# A nanobody at a histidine triad

A histidine in the middle of a triad, lying on a strand next to a phenylalanine, marks this site on the HIT domain-containing protein of a Candidatus Saccharibacteria bacterium. The binder is a 112-residue nanobody. All structures and effects on binding described here come from calculation, with no experiment behind them.

Target sequence: METKNDGQDVVVLETQYWRASLVSDQRSLGRMFVTLLEHKESLSELNEAEFRDLLFVTKSLEGSLRETYQPTHFNWSCLMNNAVRDCQPTHVHWHLHPRYDREVIVNGETFIDGNDDKIPHHASPETLEIIRSDLVNNIPEDI

Starting nanobody: EVQLVESGGGLVQAGGSLRLSCVASGIYLSDYYMAWYRQPPGNERDWVATIFLSLIGYADSVKGRFTVSRDNAKNTLYLQMNSLEPEDTATYYCWDDENEIWGQGTLVTVSS

The two are predicted to dock like this:
């Protein structure tokens, strides 16, 4: 496995070790992947610099989300979805799910957080860019 | 409903090239671990290539000959196959790892 950027990610933040990009399915507004830039297959393979930088990433992203959309809380999960065959590798990435107790409207699209709803909400490319831009602009400068 | 539809298979002479497509509906493929598998006649499915965000991986047997790519605007996954060999003869499948969904497959036959 190797990391190649094809320019199609909707990037909110990139550090020395992590890239945060918006998920197209915005069933909870501000959903992101936070992906380790170096290929590693488990959290125990991370070094201290990578973990410390993740602390900076969490403060940056949660701070920006609080300022922009006022979620009630954040769910973080590190899911190593299956390499279903013996040759398909895994890779360290976090799912960031901001959660809400109210509707939020962005670019005329209404985002409603369903408790157990698995129905996707694919934000338009224009709306995704507005979300990205607003989040980037609200990243705290003082971390 | 999630669906994956492969196309672009056919008959090609050894040394030739083909480009396979997988069009997704019901999901945005950019959000998922997407892969190509192949099933040679009378054999099990074998992993070929994986793409997730910036992460790309290939089976050793296809490295340097095959290239996986995506076009998020078209919700389409591609497999460019160059320098094809008779051993590449198989039905090629698109796979969504998280939802555990297969496409119907597209047959590639490489003649000597």
């Amino acid at each position: 496995m190797e990391t190649k950027n094809d320019g199609q990610d909707v990037v909110v933040l990139e550090t020395q070790y992590w890239r945060a990009s918006l998920v197209s399915d915005q069933r909870s507004l501000g959903r992101m992947f936070v992906t380790l830039l170096e290929h590693k297959e488990s959290l125990s393979e991370l070094n201290e610099a990578e973990f410390r930088d993740l602390l900076f990433v969490t403060k940056s992203l949660e701070g920006s989300l609080r300022e922009t959309y006022q979620p009630t809380h954040f769910n973080w999960s590190c899911l190593m979805n299956n390499a279903v065959r013996d040759c398909q590798p895994t890779h360290v990435h976090w799912h960031l799910h901001p959660r809400y107790d109210r509707e939020v409207i962005v670019n005329g699209e209404t985002f409603i957080d369903g408790n157990d709803d698995k129905i996707p909400h694919h934000a338009s490319p224009e709306t995704l860019e507005i979300i990205r831009s607003d989040l980037v602009n609200n990243i705290p400068e003082d971390i | 409903e999630v669906q994956l539809v492969e196309s672009g298979g056919g008959l090609v002479q050894a040394g030739g090239s083909l480009r396979l497509s997988c069009v997704a509906s019901g999901i945005y493929l950019s959000d998922y671990y997407m892969a190509w598998y192949r099933q040679p006649p009378g054999n099990e499915r074998d992993w070929v290539a994986t793409i997730f965000l910036s992460l790309i991986g290939y089976a050793d047997s296809v490295k340097g000959r095959f290239t996986v790519s995506r076009d998020n605007a078209k919700n389409t996954l591609y497999l460019q196959m160059n320098s094809l060999e008779p051993e590449d003869t198989a039905t090629y499948y698109c796979w969504d790892d998280e939802n555990e969904i297969w496409g119907q497959g597209t047959l590639v036959t490489v003649s000597s």

Numbering runs sequentially along each chain rather than by an antibody scheme. Initially, the binder's CDR2 loop lies against that histidine and phenylalanine, target His93 and Phe33, and pairs with the target's N-terminal backbone. CDR1 meets target Ser24, and CDR3 meets target Asn82. Each trial edits the current lead, at first the starting nanobody, and is compared with it.

## Trial 1: L55K

L55K gives a far lower predicted affinity. In CDR2, Leu55 packs against target Met1, His39 and His91, whereas the lysine variant finds no reliable pose. A charged tip probably suits this niche poorly.

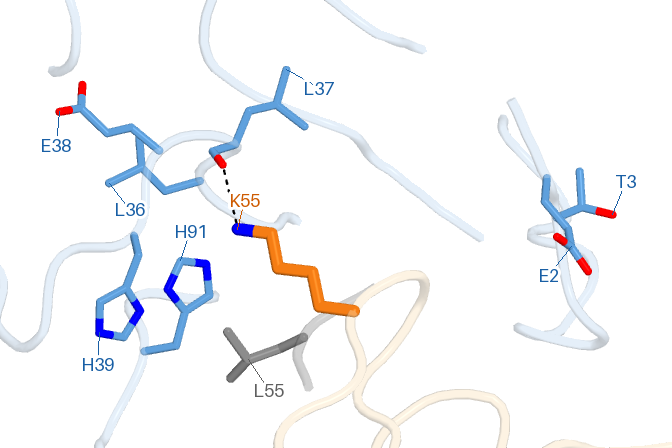
L55K near target His39 and His91, with the old side chain gray, the new one orange and target residues blue. Dashes in these pictures mark polar contacts in a single prediction; a bond that most other predictions lack is treated as absent in the text.

## Trial 2: S30R, Y33I, F52Y and I56P

With S30R, Y33I, F52Y and I56P, the design ranks far lower and cannot be placed confidently. In the lead, Ser30 hydrogen-bonds to target Ser24, Tyr33 and Phe52 pack on target His93, and Ile56 pairs with target Glu2 through its backbone. Any of these edits could be responsible.

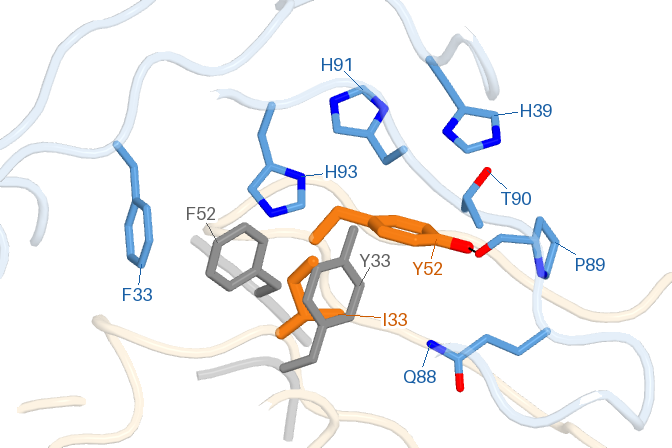
F52Y and Y33I near target Phe33, His91 and His93.

## Trial 3: L55H and G57W

L55H with G57W scores above the current lead and replaces it. His55 keeps leucine's contact with target Met1 and hydrogen-bonds to target Thr3 and Thr35. Where Gly57 only grazed Met1, tryptophan covers target Met1, His39, Pro89 and His91 and hydrogen-bonds to His39. The indole plausibly fills unused space, though the two edits share the credit.

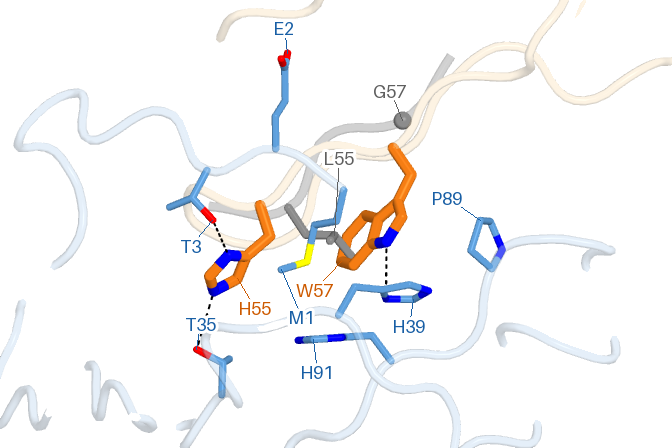
L55H and G57W among target Met1, Thr3, Thr35, His39 and His91.

## Trial 4: Y28S, S54N, Y58E and E100W

The calculation strongly disfavors Y28S, S54N, Y58E and E100W together. No dependable pose remains. The replaced residues meet separate target patches: Tyr28 at His122, Ser54 at Asp9 and Arg19, Tyr58 at Glu2, and Glu100 at Arg85. The cause cannot be localized from this trial.

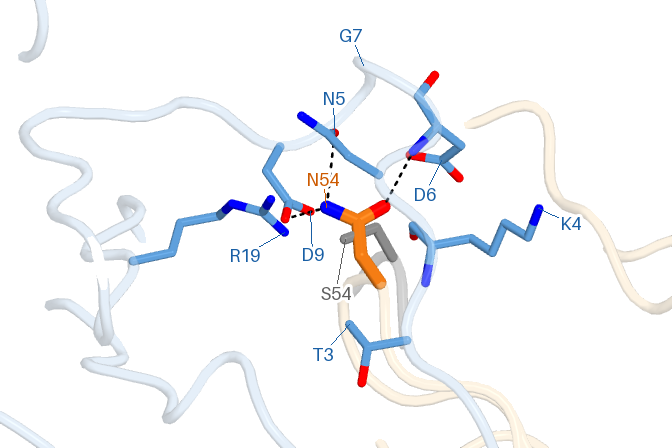
S54N near target Lys4, Asp9 and Arg19.

## Trial 5: Y33F and S54D

Y33F with S54D ranks lower. Phenylalanine keeps the CDR1 contact with target His93 and adds target Asn81 and His91. Asp54 forms a salt bridge with target Arg19 but loses serine's hydrogen bonds to target Asp9, now a like-charged neighbor. That repulsion may outweigh the bridge.

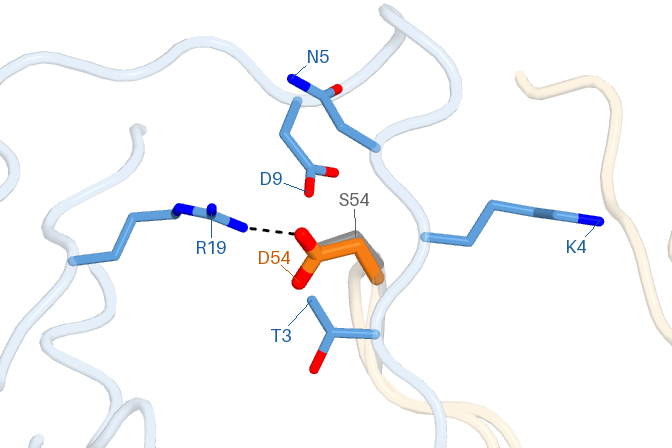
S54D near target Asp9 and Arg19.

## Trial 6: Y28R and E100Q

Predicted affinity is lower with Y28R and E100Q. Arg28 still packs on target His122 and adds target Ser24. In CDR3, neutral Gln100 touches target Arg85 but lacks glutamate's salt bridge, a plausible source of the decline.

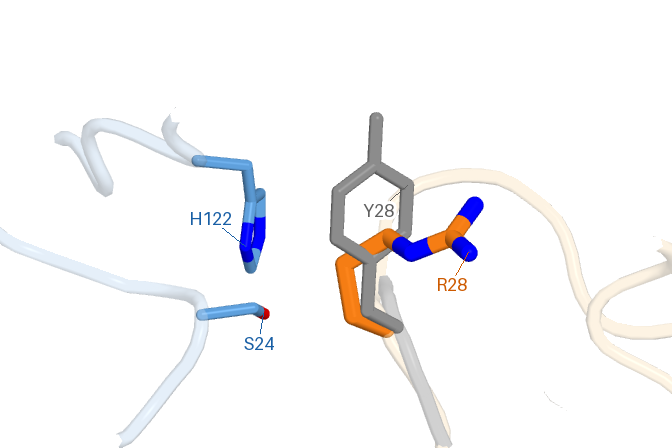
Y28R beside target Ser24 and His122.

## Trial 7: S54K and D97E

The S54K and D97E pair is far inferior by the score, and its pose is uncertain. Lysine replaces the serine bonded to target Asp9 and Arg19, while glutamate lengthens the side chain bonded to target Asn82. Either could disrupt a close polar fit.

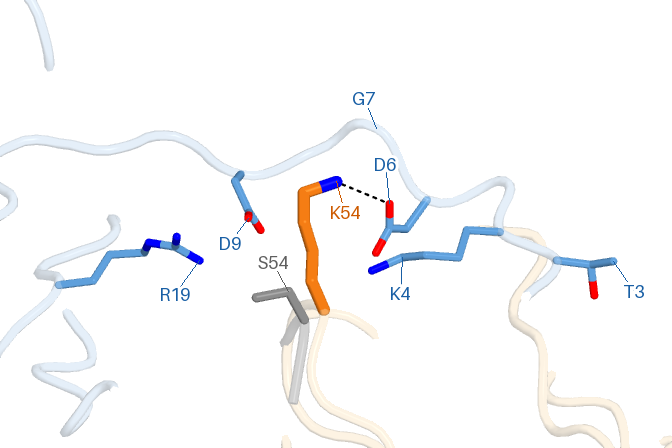
S54K near target Asp9 and Arg19.

## Trial 8: S54N

S54N alone scores far below the current lead. The backbone pairing with target Lys4 survives, but the hydrogen bonds to target Asp9 and Arg19 disappear. Binder Trp47 and Thr50 also lose target Gln88. Polarity alone apparently cannot replace serine's compact hydroxyl.

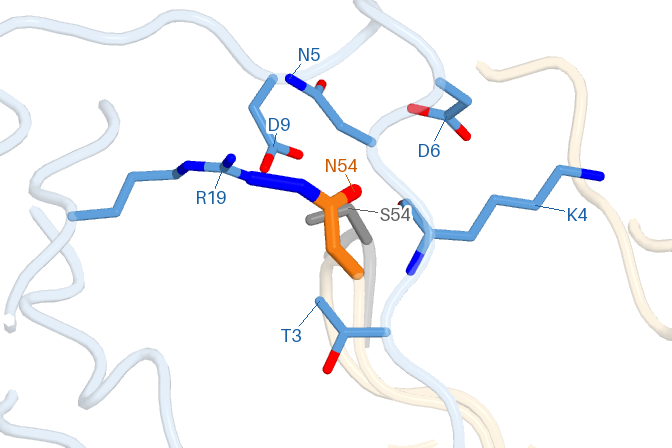
S54N among target Lys4, Asp9 and Arg19.

## Trial 9: S54K

By itself, S54K ranks far lower and yields no trustworthy pose. Lysine might complement target Asp9, but it is long and shares the charge of target Arg19. This edit would suffice to explain trial 7, leaving the effect of D97E unknown.

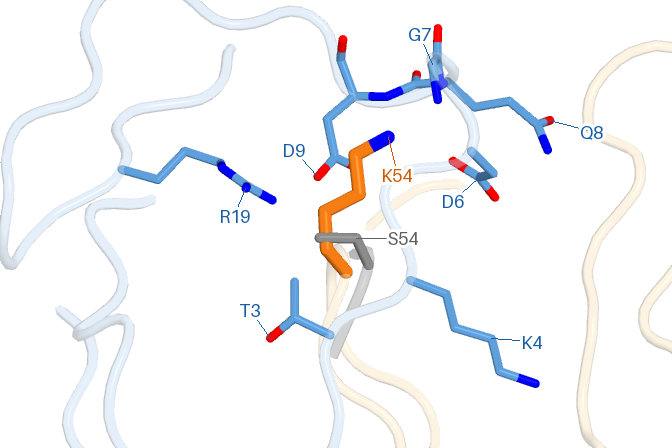
S54K laid onto the earlier design's pose, near target Asp9 and Arg19.

## Trial 10: Y28I and I56P

Y28I with I56P is strongly disfavored by the calculation. Ile28 retains the contact with target His122. Pro56 loses isoleucine's backbone bond to target Glu2 and its packing on target Lys4. Proline has no amide hydrogen to donate, making it the likelier cause. The decline comes despite new packing of binder Tyr32 on target Phe33 and His93.

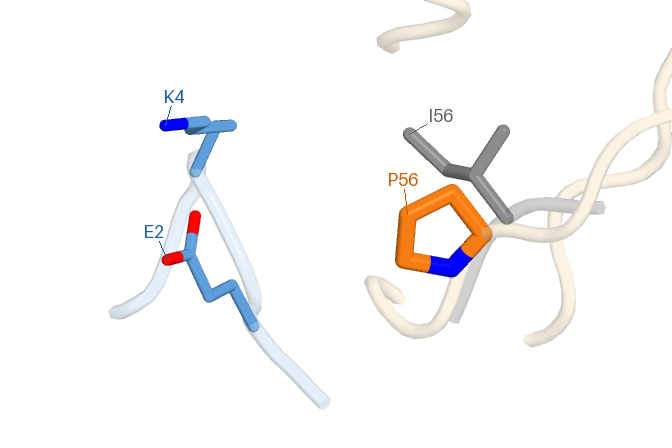
I56P beside target Glu2 and Lys4.

## Trial 11: S54E

With S54E, predicted affinity is far lower and no convincing complex emerges. Glutamate could pair with target Arg19, but it probably crowds the space serine occupies and repels target Asp9.

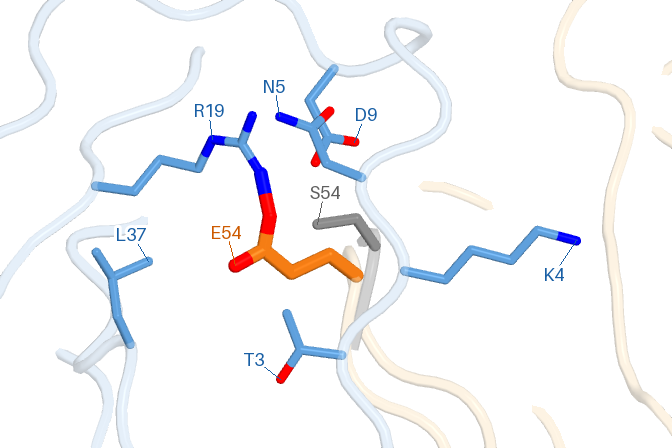
S54E near target Asp9 and Arg19.

## Trial 12: Y28N and L53I

Y28N with L53I scores far below the current lead. Asn28 keeps target His122 and hydrogen-bonds to target Ser24. Ile53 holds target Phe33 but loses target Asp9, and binder His55 and Trp57 each lose a hydrogen bond. Branching near the backbone may shift CDR2, although neither edit is isolated.

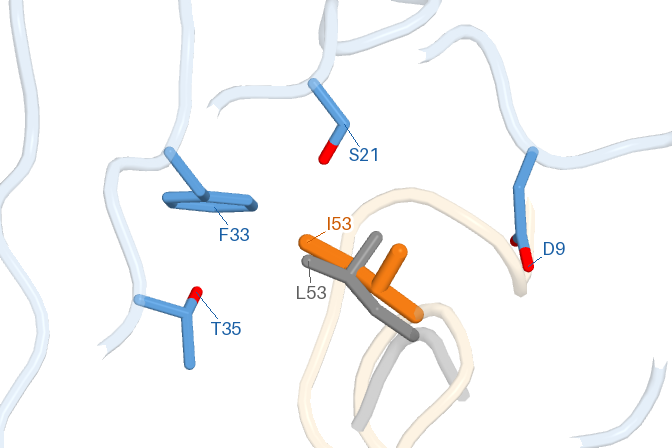
L53I near target Asp9 and Phe33.

## Trial 13: Y28G and F52D

Together, Y28G and F52D rank far lower, with no credible pose. Glycine removes the side chain resting on target His122. Aspartate puts a charge where Phe52 packs on target Phe33, Thr35 and His93, probably a poor substitute for an aromatic ring.

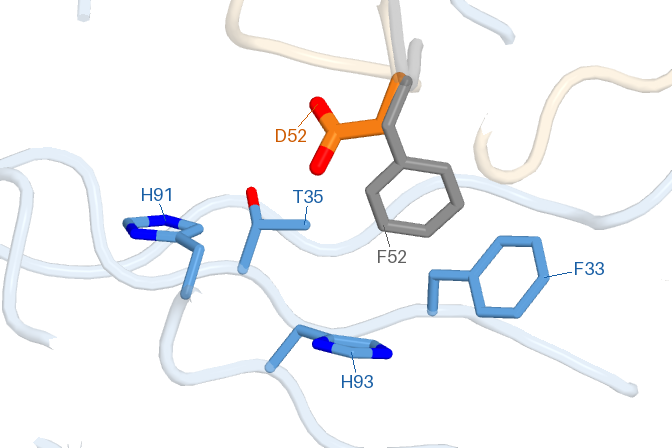
F52D laid onto the earlier design's pose, near target Phe33, Thr35 and His93.

## Trial 14: D31E

D31E is far superior by the score and becomes the current lead. Glu31 keeps aspartate's hydrogen bonds to target Ser24 but gives up target Val23 and Asp25. Neighboring Tyr32 now packs on target Phe33 and His93 and hydrogen-bonds to the latter. A resettled CDR1 may help, but similar packing appeared in trial 10, so the contacts do not fully explain the gain.

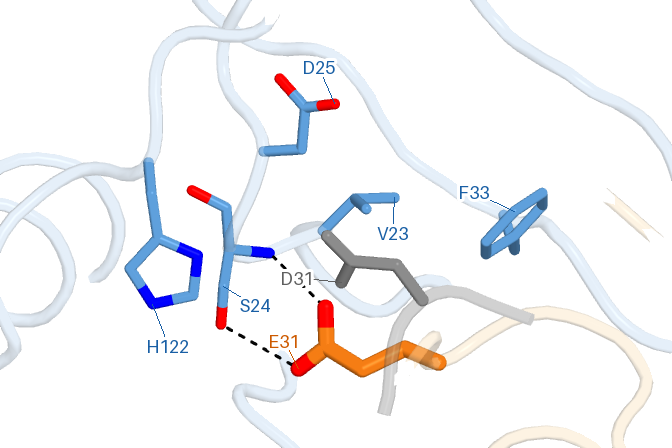
D31E near target Val23, Ser24 and Asp25.

## Trial 15: S54L

The calculation strongly disfavors S54L. Leucine keeps the backbone bond to target Lys4 and packs on target Thr3, Arg19 and Leu37, but forfeits the hydrogen bonds to Asp9 and Arg19. Added nonpolar contact seems unable to repay that loss.

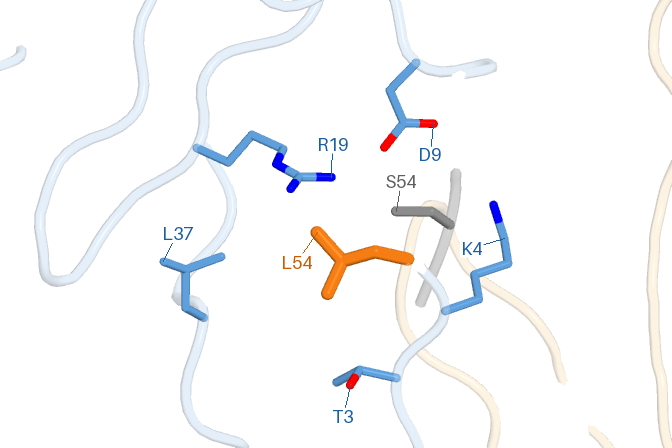
S54L among target Thr3, Asp9, Arg19 and Leu37.

## Trial 16: Y33A and D97L

Y33A with D97L gives a far lower predicted affinity. The pose is unresolved. In the lead, Tyr33 packs on target Ala83 and bonds to the backbone of target Pro89 and His91, while Asp97 forms a salt bridge with target Arg85. Neither new side chain can make those polar links.

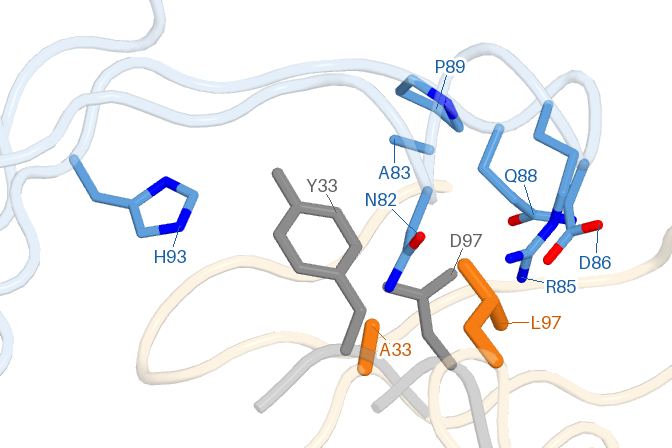
D97L and Y33A near target Ala83, Arg85 and Pro89.

## Trial 17: Y28I, E31D, H55F and Y58N

The combination of Y28I, E31D, H55F and Y58N ranks higher and becomes the current lead. Ile28 still packs on target His122, and the restored Asp31 keeps both hydrogen bonds to target Ser24. Phe55 trades histidine's hydrogen bonds for packing on target Leu37, while retaining Met1 and Thr35. Asn58 largely relinquishes target Glu2. A nonpolar ring may suit the methionine and leucine, but no edit can be credited individually.

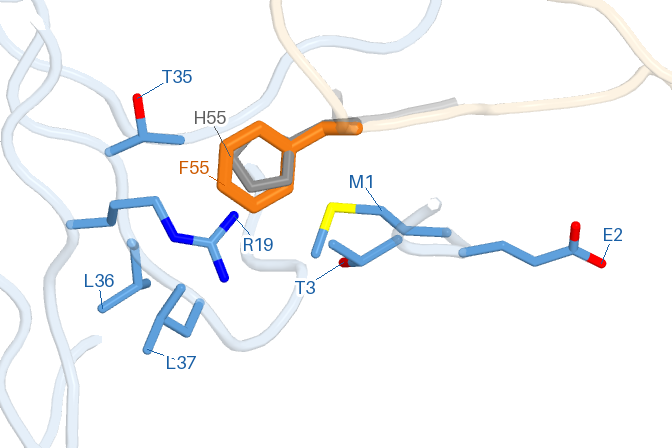
H55F among target Met1, Thr35 and Leu37.

## The resulting design

The trial 17 design is the best overall, scoring far above the start with a confidently predicted interface. Its net edits are Y28I, L55F, G57W and Y58N.

Final nanobody: EVQLVESGGGLVQAGGSLRLSCVASGIILSDYYMAWYRQPPGNERDWVATIFLSFIWNADSVKGRFTVSRDNAKNTLYLQMNSLEPEDTATYYCWDDENEIWGQGTLVTVSS

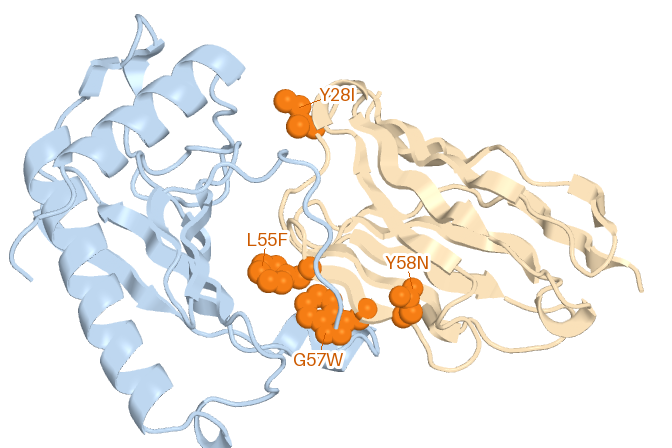
The final complex, with the target pale blue, the binder pale orange and side chains that differ from the start as orange spheres.

## What this target wants

The predictions favor a closely fitted CDR2. The clearest preference is for Ser54, whose small side chain bonds to target Asp9 and Arg19; every replacement tried alone ranks far lower. Around it, the best design places Phe52 and Leu53 on target Phe33, an uncharged ring at 55 and a broad indole at 57 near target Met1, and Ile56 against the backbone of target Glu2.

In CDR1, the favored model has aromatic Tyr32 on target His93, Tyr33 bonded to the backbone of target Pro89, and an acidic residue at 31 bonded to target Ser24. Position 28 can reach target His122 without a ring. In CDR3, acidic Asp97 and Glu100 pair with target Arg85, and Glu98 with target Arg27 and Arg31.

The calculations argue against larger residues at 54 and lysine at 55. Proline at 56, aspartate at 52, isoleucine at 53 and loss of the CDR3 charges also appear unfavorable, though that evidence comes only from combined edits.